User: The target is shikimate kinase from Gammaproteobacteria.

Target sequence: MAKKHNNIFLIGPMGSGKTTIGKKLANKVSKKFYDSDDEIKKNTGADIPLIFEIEGDSGFRVREKKVISELVLLDNIVLSTGGGTILDNENRSMLVENGFIIYLKSSAERIYKRTSGDKSRPLLQVSDRLGRIKEILAERESIYKSLADEIIEIDTIGINEIIKKILEIIDTYENN

Starting minibinder: GEEFRARLRAERREVVDQFRALLQRVQAEIGGLEPWFYADMSPADQALNQRLVSQIRAYDRALA

Co-folded model of the target and the binder:
Amino acid sequence: MAKKHNNIFLIGPMGSGKTTIGKKLANKVSKKFYDSDDEIKKNTGADIPLIFEIEGDSGFRVREKKVISELVLLDNIVLSTGGGTILDNENRSMLVENGFIIYLKSSAERIYKRTSGDKSRPLLQVSDRLGRIKEILAERESIYKSLADEIIEIDTIGINEIIKKILEIIDTYENN
Amino acid sequence: GEEFRARLRAERREVVDQFRALLQRVQAEIGGLEPWFYADMSPADQALNQRLVSQIRAYDRALA
């Protein structure tokens, strides 16, 4: 029961730094790092935008669910999830049952800045990109908050401070 | 120009159609509802996949 908490799952919108933070965290705590979008790319041999173009949102979500269902059963990992992973009820249940969930909370403005020029994010290929980011956050924020065991606001702190906060959280959780 | 860009989009569509056809063939060989996997493709199909993805990336750069 409590033993399933040696996995760390990072949730949050695109551009929240999950991959960068996740890699550094995994190294610090001697866990293996996974990124679910990278697994989908490996499984298909194709970039995320191409998968969306060919199979649509629904086809991407089928692949995402399969990848999540496999990754959460691994032991001692840090997992960076796609921003829309939490929209599926089964994905949410699998994350809750198999690991400690950290929401990396970022403002729409920070996401806008960090995703400038990034063509790999199909949901952001629109004329009003900031407006789209705000819509995505409005749709998903309550789900991120309700799912998370801990929330870290990342707008005003550097990666080293973020990692330090996460290490303290993990130490407290694992020693209880 | 616009005529040149329109031709690039048409050529890109042809490559995407070829990629879609490859995936349909691989899916038919699996025979189930499970998504196909790159690692389970033959070496020839893996090479074709890589070539088609590379071509699509090149068109995307040119059309950016």
């Amino acid at each position: 029961m409590a033993k399933k908490h040696n996995n760390i799952f990072l949730i949050g919108p695109m551009g929240s730094g999950k991959t960068t933070i996740g890699k550094k965290l995994a190294n610090k705590v001697s866990k293996k790092f996974y990124d679910s979008d990278d697994e989908i790319k490996k499984n298909t041999g194709a970039d995320i935008p191409l998968i969306f173009e060919i199979e649509g949102d629904s086809g991407f979500r089928v692949r995402e669910k399969k990848v999540i269902s496999e990754l959460v059963l691994l032991d001692n990992i840090v997992l960076s999830t796609g921003g829309g992973t939490i929209l599926d009820n089964e994905n949410r249940s699998m994350l809750v049952e198999n690991g400690f969930i950290i929401y990396l909370k970022s403002s729409a403005e920070r996401i806008y800045k960090r995703t400038s020029g990034d063509k790999s994010r199909p949901l952001l290929q629109v004329s009003d990109r900031l407006g789209r980011i705000k819509e995505i956050l409005a749709e998903r924020e309550s789900i991120y908050k309700s799912l998370a065991d801990e929330i870290i606001e990342i707008d005003t702190i550097g990666i080293n401070e973020i990692i330090k906060k996460i290490l303290e959280i993990i130490d407290t959780y694992e020693n209880n | 120009g616009e005529e040149f860009r329109a031709r690039l989009r048409a050529e890109r569509r042809e490559v995407v159609d070829q990629f879609r056809a490859l995936l349909q063939r691989v899916q038919a060989e699996i025979g189930g509802l499970e998504p196909w996997f790159y690692a389970d493709m033959s070496p020839a199909d893996q090479a074709l996949n890589q070539r088609l993805v590379s071509q699509i990336r090149a068109y995307d750069r040119a059309l950016a």

All structures and changes in binding here are computed, not measured.

Can the binder's R20D variant out-bind the starting design, our first reference?

Advisor: No, it is predicted to fall far short. Binder R20 rests against target I54, while the variant cannot be placed reliably. Aspartate probably suits this spot poorly, being short and carrying the same charge as nearby target E53.

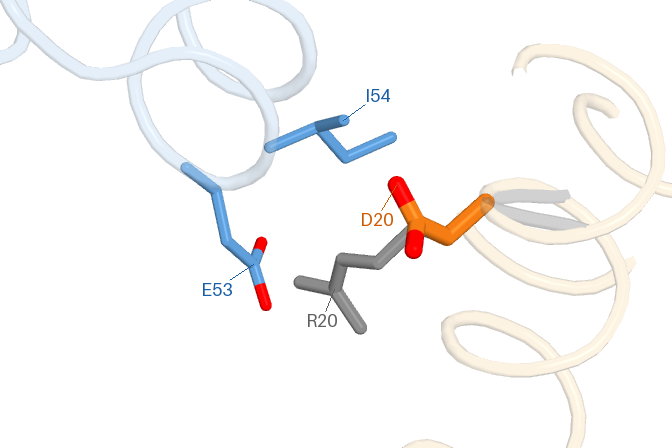
R20D overlaid on the reference pose near target E53 and I54, with the old side chain gray, the new one orange and target residues blue. Each close-up shows one of several predicted models, with close polar atoms joined by dashes; only those that persist from model to model count as bonds in the text.

User: Will Y38N let the binder engage the target more strongly?

Advisor: No, less strongly, by prediction. Y38, in the binder's loop, forms a backbone-to-backbone hydrogen bond with target N43 and lies against T44 and G45. Asparagine holds no lasting contact, suggesting that side-chain packing helps keep the backbone bond in place.

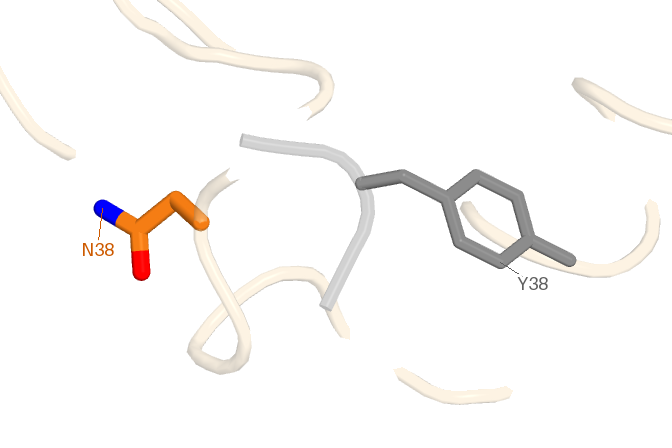
Y38N, with the old binder overlaid on the new pose.

User: Should R12K, Y38D, V53S and R57Y together be considered a gain-of-binding variant?

Advisor: No, it loses a great deal of predicted binding. In the reference, binder R12 and R57 form salt bridges with target E53 and D47, while binder Y38 and V53 meet target N43 through A46. The variant has no dependable pose, and no single replacement can be blamed.

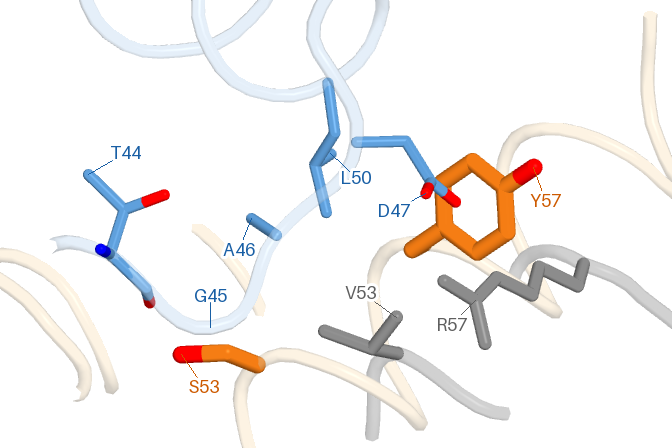
R57Y and V53S overlaid on the reference pose near target A46, D47 and L50.

User: Up, down or flat: how does combining F19L, E34D, W36N and Y38E affect binding?

Advisor: Sharply down, in the prediction. Three aromatic binder residues go at once: F19 against target A46, L50 and I54, W36 against target T44 and R63, and Y38 against target T44 and G45. The acid that pairs with target K66 also shortens. Lost packing is a plausible cause, but the new contacts are too uncertain to read.

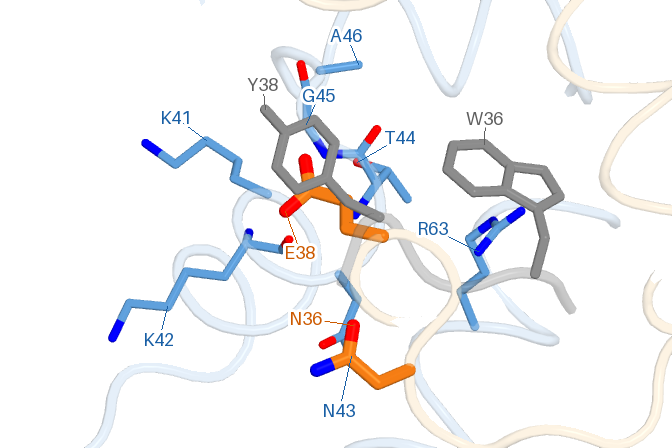
Y38E and W36N overlaid on the reference pose near target N43, T44, G45 and R63.

User: Would R57Y alone be expected to raise or lower binding?

Advisor: Neither; it would likely leave binding about unchanged. This position on the binder's second helix trades its salt bridge with target D47 for a hydrogen bond to that residue's backbone and packing against D47 and L50. Binder F19 and V53 lose target A46, V53 picks up target L50, and binder V16 leaves target E53. Gains and losses may cancel, and the starting design remains the reference.

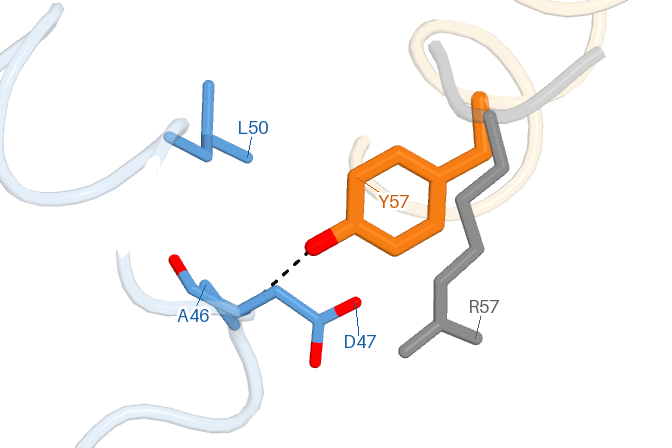
R57Y beside target A46, D47 and L50.

User: Can E34R out-bind the reference?

Advisor: Yes, it is predicted to, and it becomes the new reference. E34, in the binder's loop, forms a salt bridge with target K66, whereas arginine finds no stable partner. The contacts do not explain the gain.

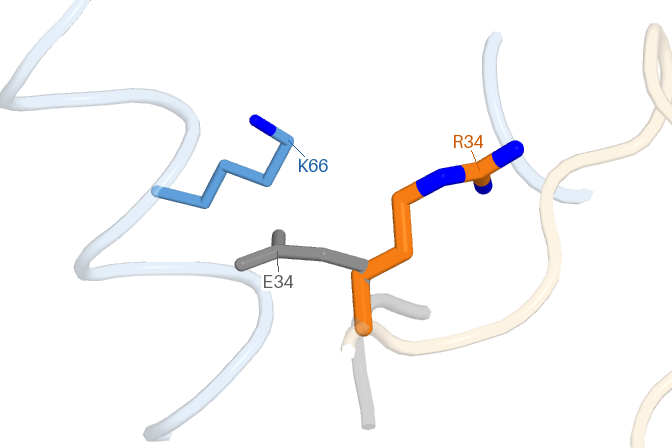
E34R beside target K66.

User: Will F19A make the binder hold on more strongly?

Advisor: No, it is expected to hold far less strongly. F19, on the binder's first helix, spans the hydrophobic patch of target A46, L50 and I54, while alanine only grazes I54. New contacts from binder L23 to target I54 and binder P35 to target R63 apparently cannot replace the ring.

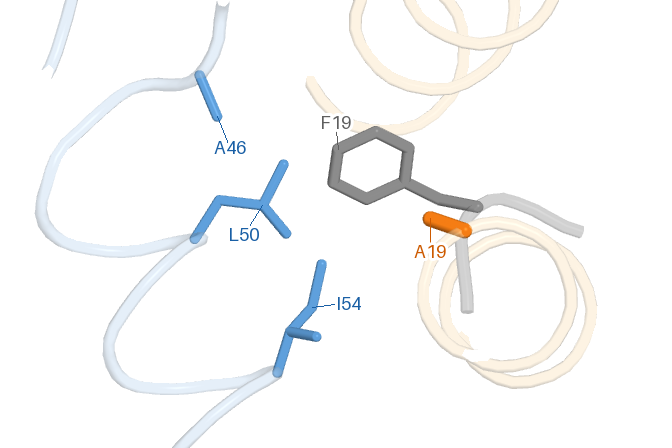
F19A beside target A46, L50 and I54.

User: Does V53Q count as a gain-of-binding variant?

Advisor: No, it shows a large predicted loss. V53, on the binder's second helix, sits against target A46. Glutamine keeps that contact, reaches target L50 and hydrogen-bonds to the backbone of G45 and D47, but binder F19 loses target A46. The longer, polar side chain may disturb the hydrophobic fit more than its bonds can repay.

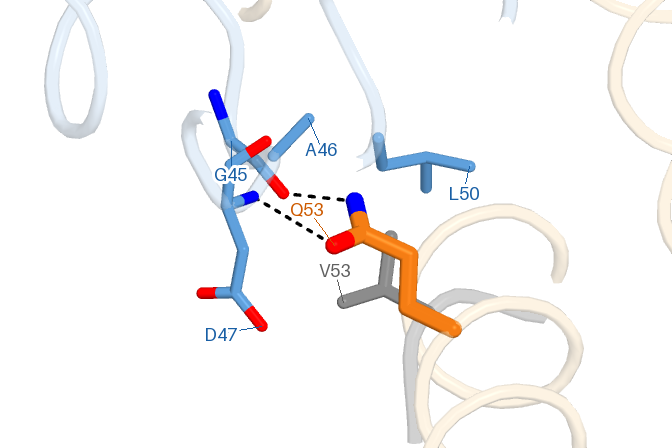
V53Q beside target G45, A46, D47 and L50.

User: Is binding up, down or flat with W36P?

Advisor: Up, as computed, so the reference now carries E34R and W36P. Proline keeps the backbone hydrogen bond to target R63 but gives up tryptophan's packing against target T44 and R63 and its hydrogen bond to E55. Binder P35 gains target V62, while binder Y38 loses target T44. Proline restricts the backbone, so it may steady the loop in a useful shape.

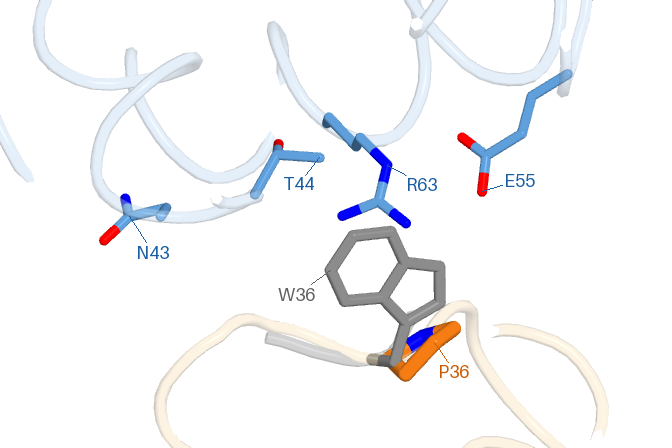
W36P beside target N43, T44, E55 and R63.

User: Relative to this reference, would R57V raise or lower binding?

Advisor: It is expected to lower it greatly. Binder R57 pairs with target D47, while valine makes no persistent contact, though binder Y38 adds packing against target N43. Valine is probably too short to reach across as arginine and tyrosine do.

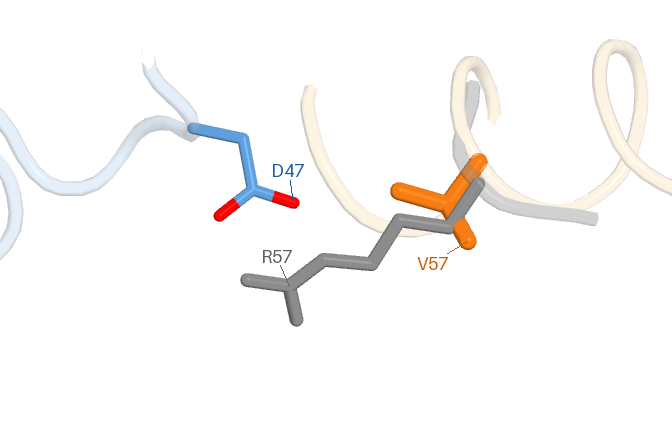
R57V beside target D47.

User: Can the reversal R34E out-bind the reference?

Advisor: No, its modelled binding falls short. Binder R34 has no regular partner, and the restored glutamate only brushes target V62 and K66. This agrees with the earlier preference for arginine, again without a clear cause in the contacts.

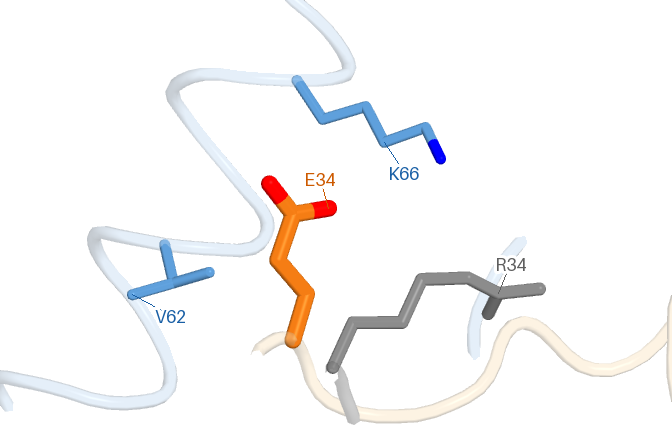
R34E beside target V62 and K66.

User: Will the binder engage more strongly with R57K?

Advisor: No, less strongly, according to the prediction. Both side chains form the salt bridge with target D47, so charge alone does not account for it. Arginine's longer reach and broad guanidinium group may give a better pairing geometry.

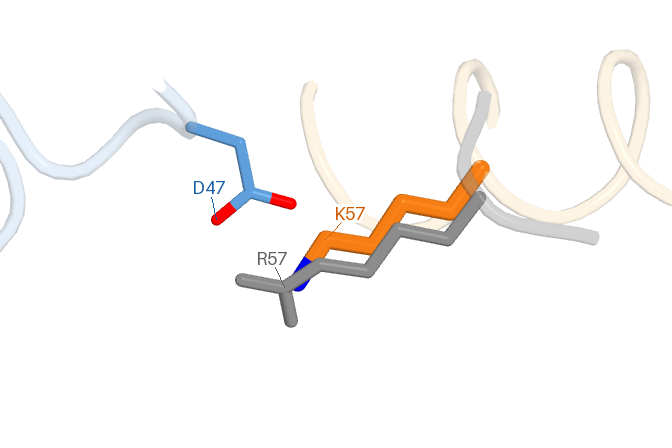
R57K beside target D47.

User: Should V16A, R34E, F37I and Y38I together be considered a gain-of-binding variant?

Advisor: Yes, it gains predicted binding, and all four replacements enter the reference. Binder A16 only skims target E53 and I54, where valine leaned on I54. Binder E34 now packs and forms a salt bridge with target K66, while binder I37 keeps phenylalanine's contact with target N43 but not K66.

Binder I38 retains the backbone bond to target N43 and packs against N43 and T44 instead of G45. Binder N49 shifts its hydrogen bond from the backbone of target G45 to that of T44, and binder V53 gains target L50. The isoleucines may seat the loop better, but no one replacement can take the credit.

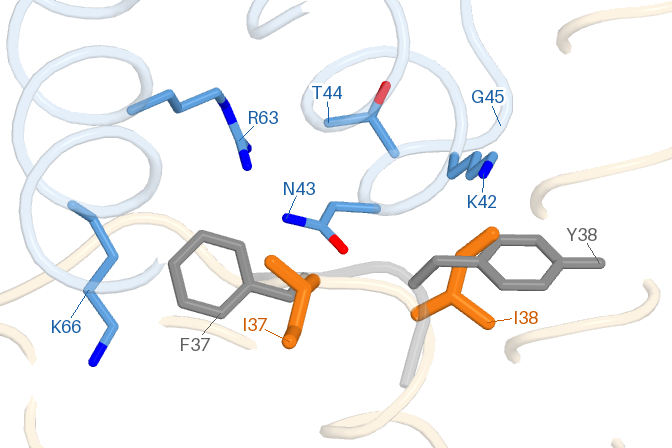
Y38I and F37I beside target N43, T44, G45 and K66.

User: Up, down or flat for R12H, E34D, P35W and V53T together?

Advisor: Far down, by prediction. In the reference, binder R12 and E34 pair with target E53 and K66, binder P35 meets target V62 and R63, and binder V53 covers target G45, A46 and L50. No trustworthy arrangement emerges for the variant, so the cause stays unresolved.

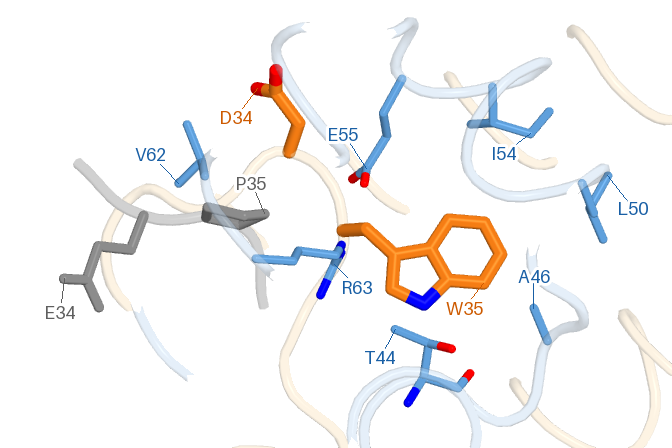
P35W and E34D overlaid on the reference pose near target E55, V62 and R63.

User: Would R20Q be expected to raise or lower binding?

Advisor: Lower it, most likely. Glutamine keeps arginine's packing against target I54 and adds a hydrogen bond to its backbone, so lost contacts are not the explanation. Taken with R20D, this suggests that a positive charge helps near target E53.

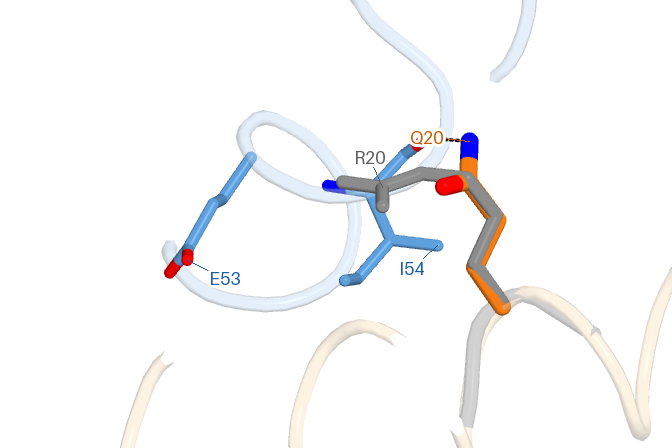
R20Q beside target E53 and I54.

User: Can E34K out-bind the reference?

Advisor: No, the prediction is roughly a tie, so the binder keeps E34. Lysine loses the packing and salt bridge with target K66 and settles on nothing else, which suggests that this pairing is dispensable.

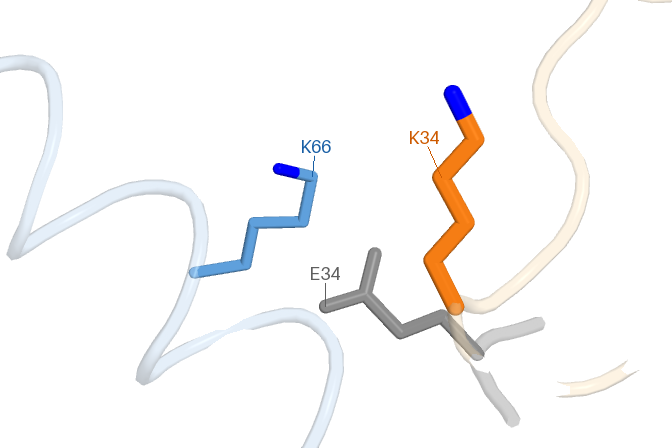
E34K beside target K66.

User: Will R12K, F19Y, P35Y and V53L together let the binder engage more strongly?

Advisor: No, far less strongly, as modelled. Binder K12 keeps the salt bridge with target E53, binder Y35 adds target E55 and G59 to proline's contacts, and binder R57 gains a hydrogen bond to the backbone of target G45. However, binder Y19 loses target A46 and binder L53 loses target L50. Poorer coverage of that patch may be responsible, though the replacements cannot be separated.

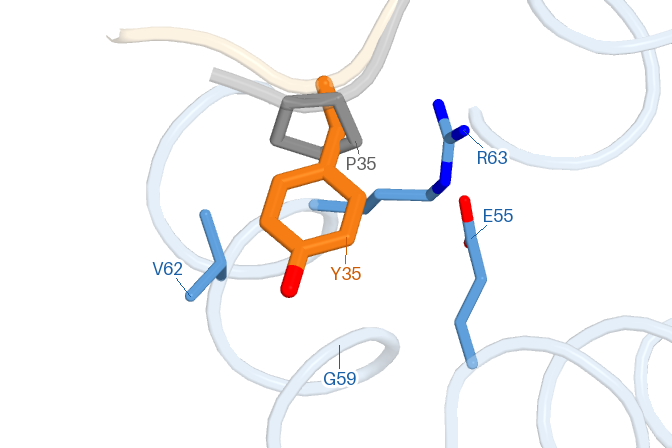
P35Y beside target E55, G59, V62 and R63.

User: Which design is best overall, and what does this target want from a binder?

Advisor: The best carries V16A, W36P, F37I and Y38I, with position 34 back at glutamate. It is predicted to bind far better than the start, with a confidently modelled interface.

Final sequence: GEEFRARLRAERREVADQFRALLQRVQAEIGGLEPPIIADMSPADQALNQRLVSQIRAYDRALA

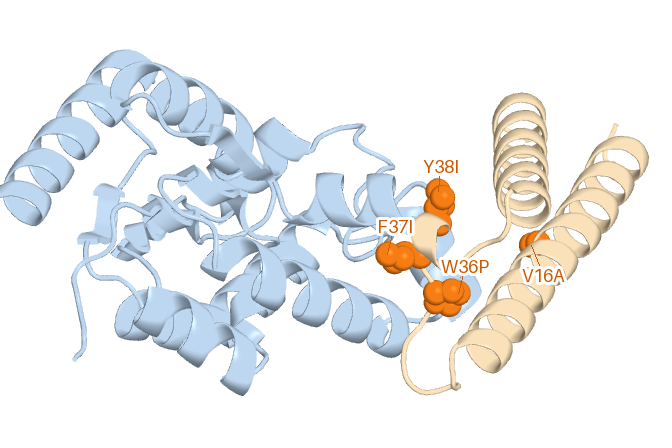
The final complex, with the target pale blue, the binder pale orange and side chains that differ from the start as orange spheres.

The predictions favor hydrophobic coverage of target A46, L50 and I54 by binder F19, V53 and I56, with a large ring at 19 and a compact nonpolar side chain at 53. Arginines border this patch: binder R57 pairs with target D47, binder R20 lies against target I54, and binder R12, never varied alone, pairs with target E53. Tyrosine also serves at 57 in the starting design.

In the binder's loop, they favor prolines at 35 and 36 beside target V62 and R63, and hydrophobic residues at 37 and 38, with the backbone bond to target N43 intact. Binder N49 adds a hydrogen bond to the backbone of target T44, while position 34 appears not to need its salt bridge. The binder replacements to avoid are alanine at 19, aspartate or glutamine at 20, asparagine at 38, glutamine at 53, and valine or lysine at 57.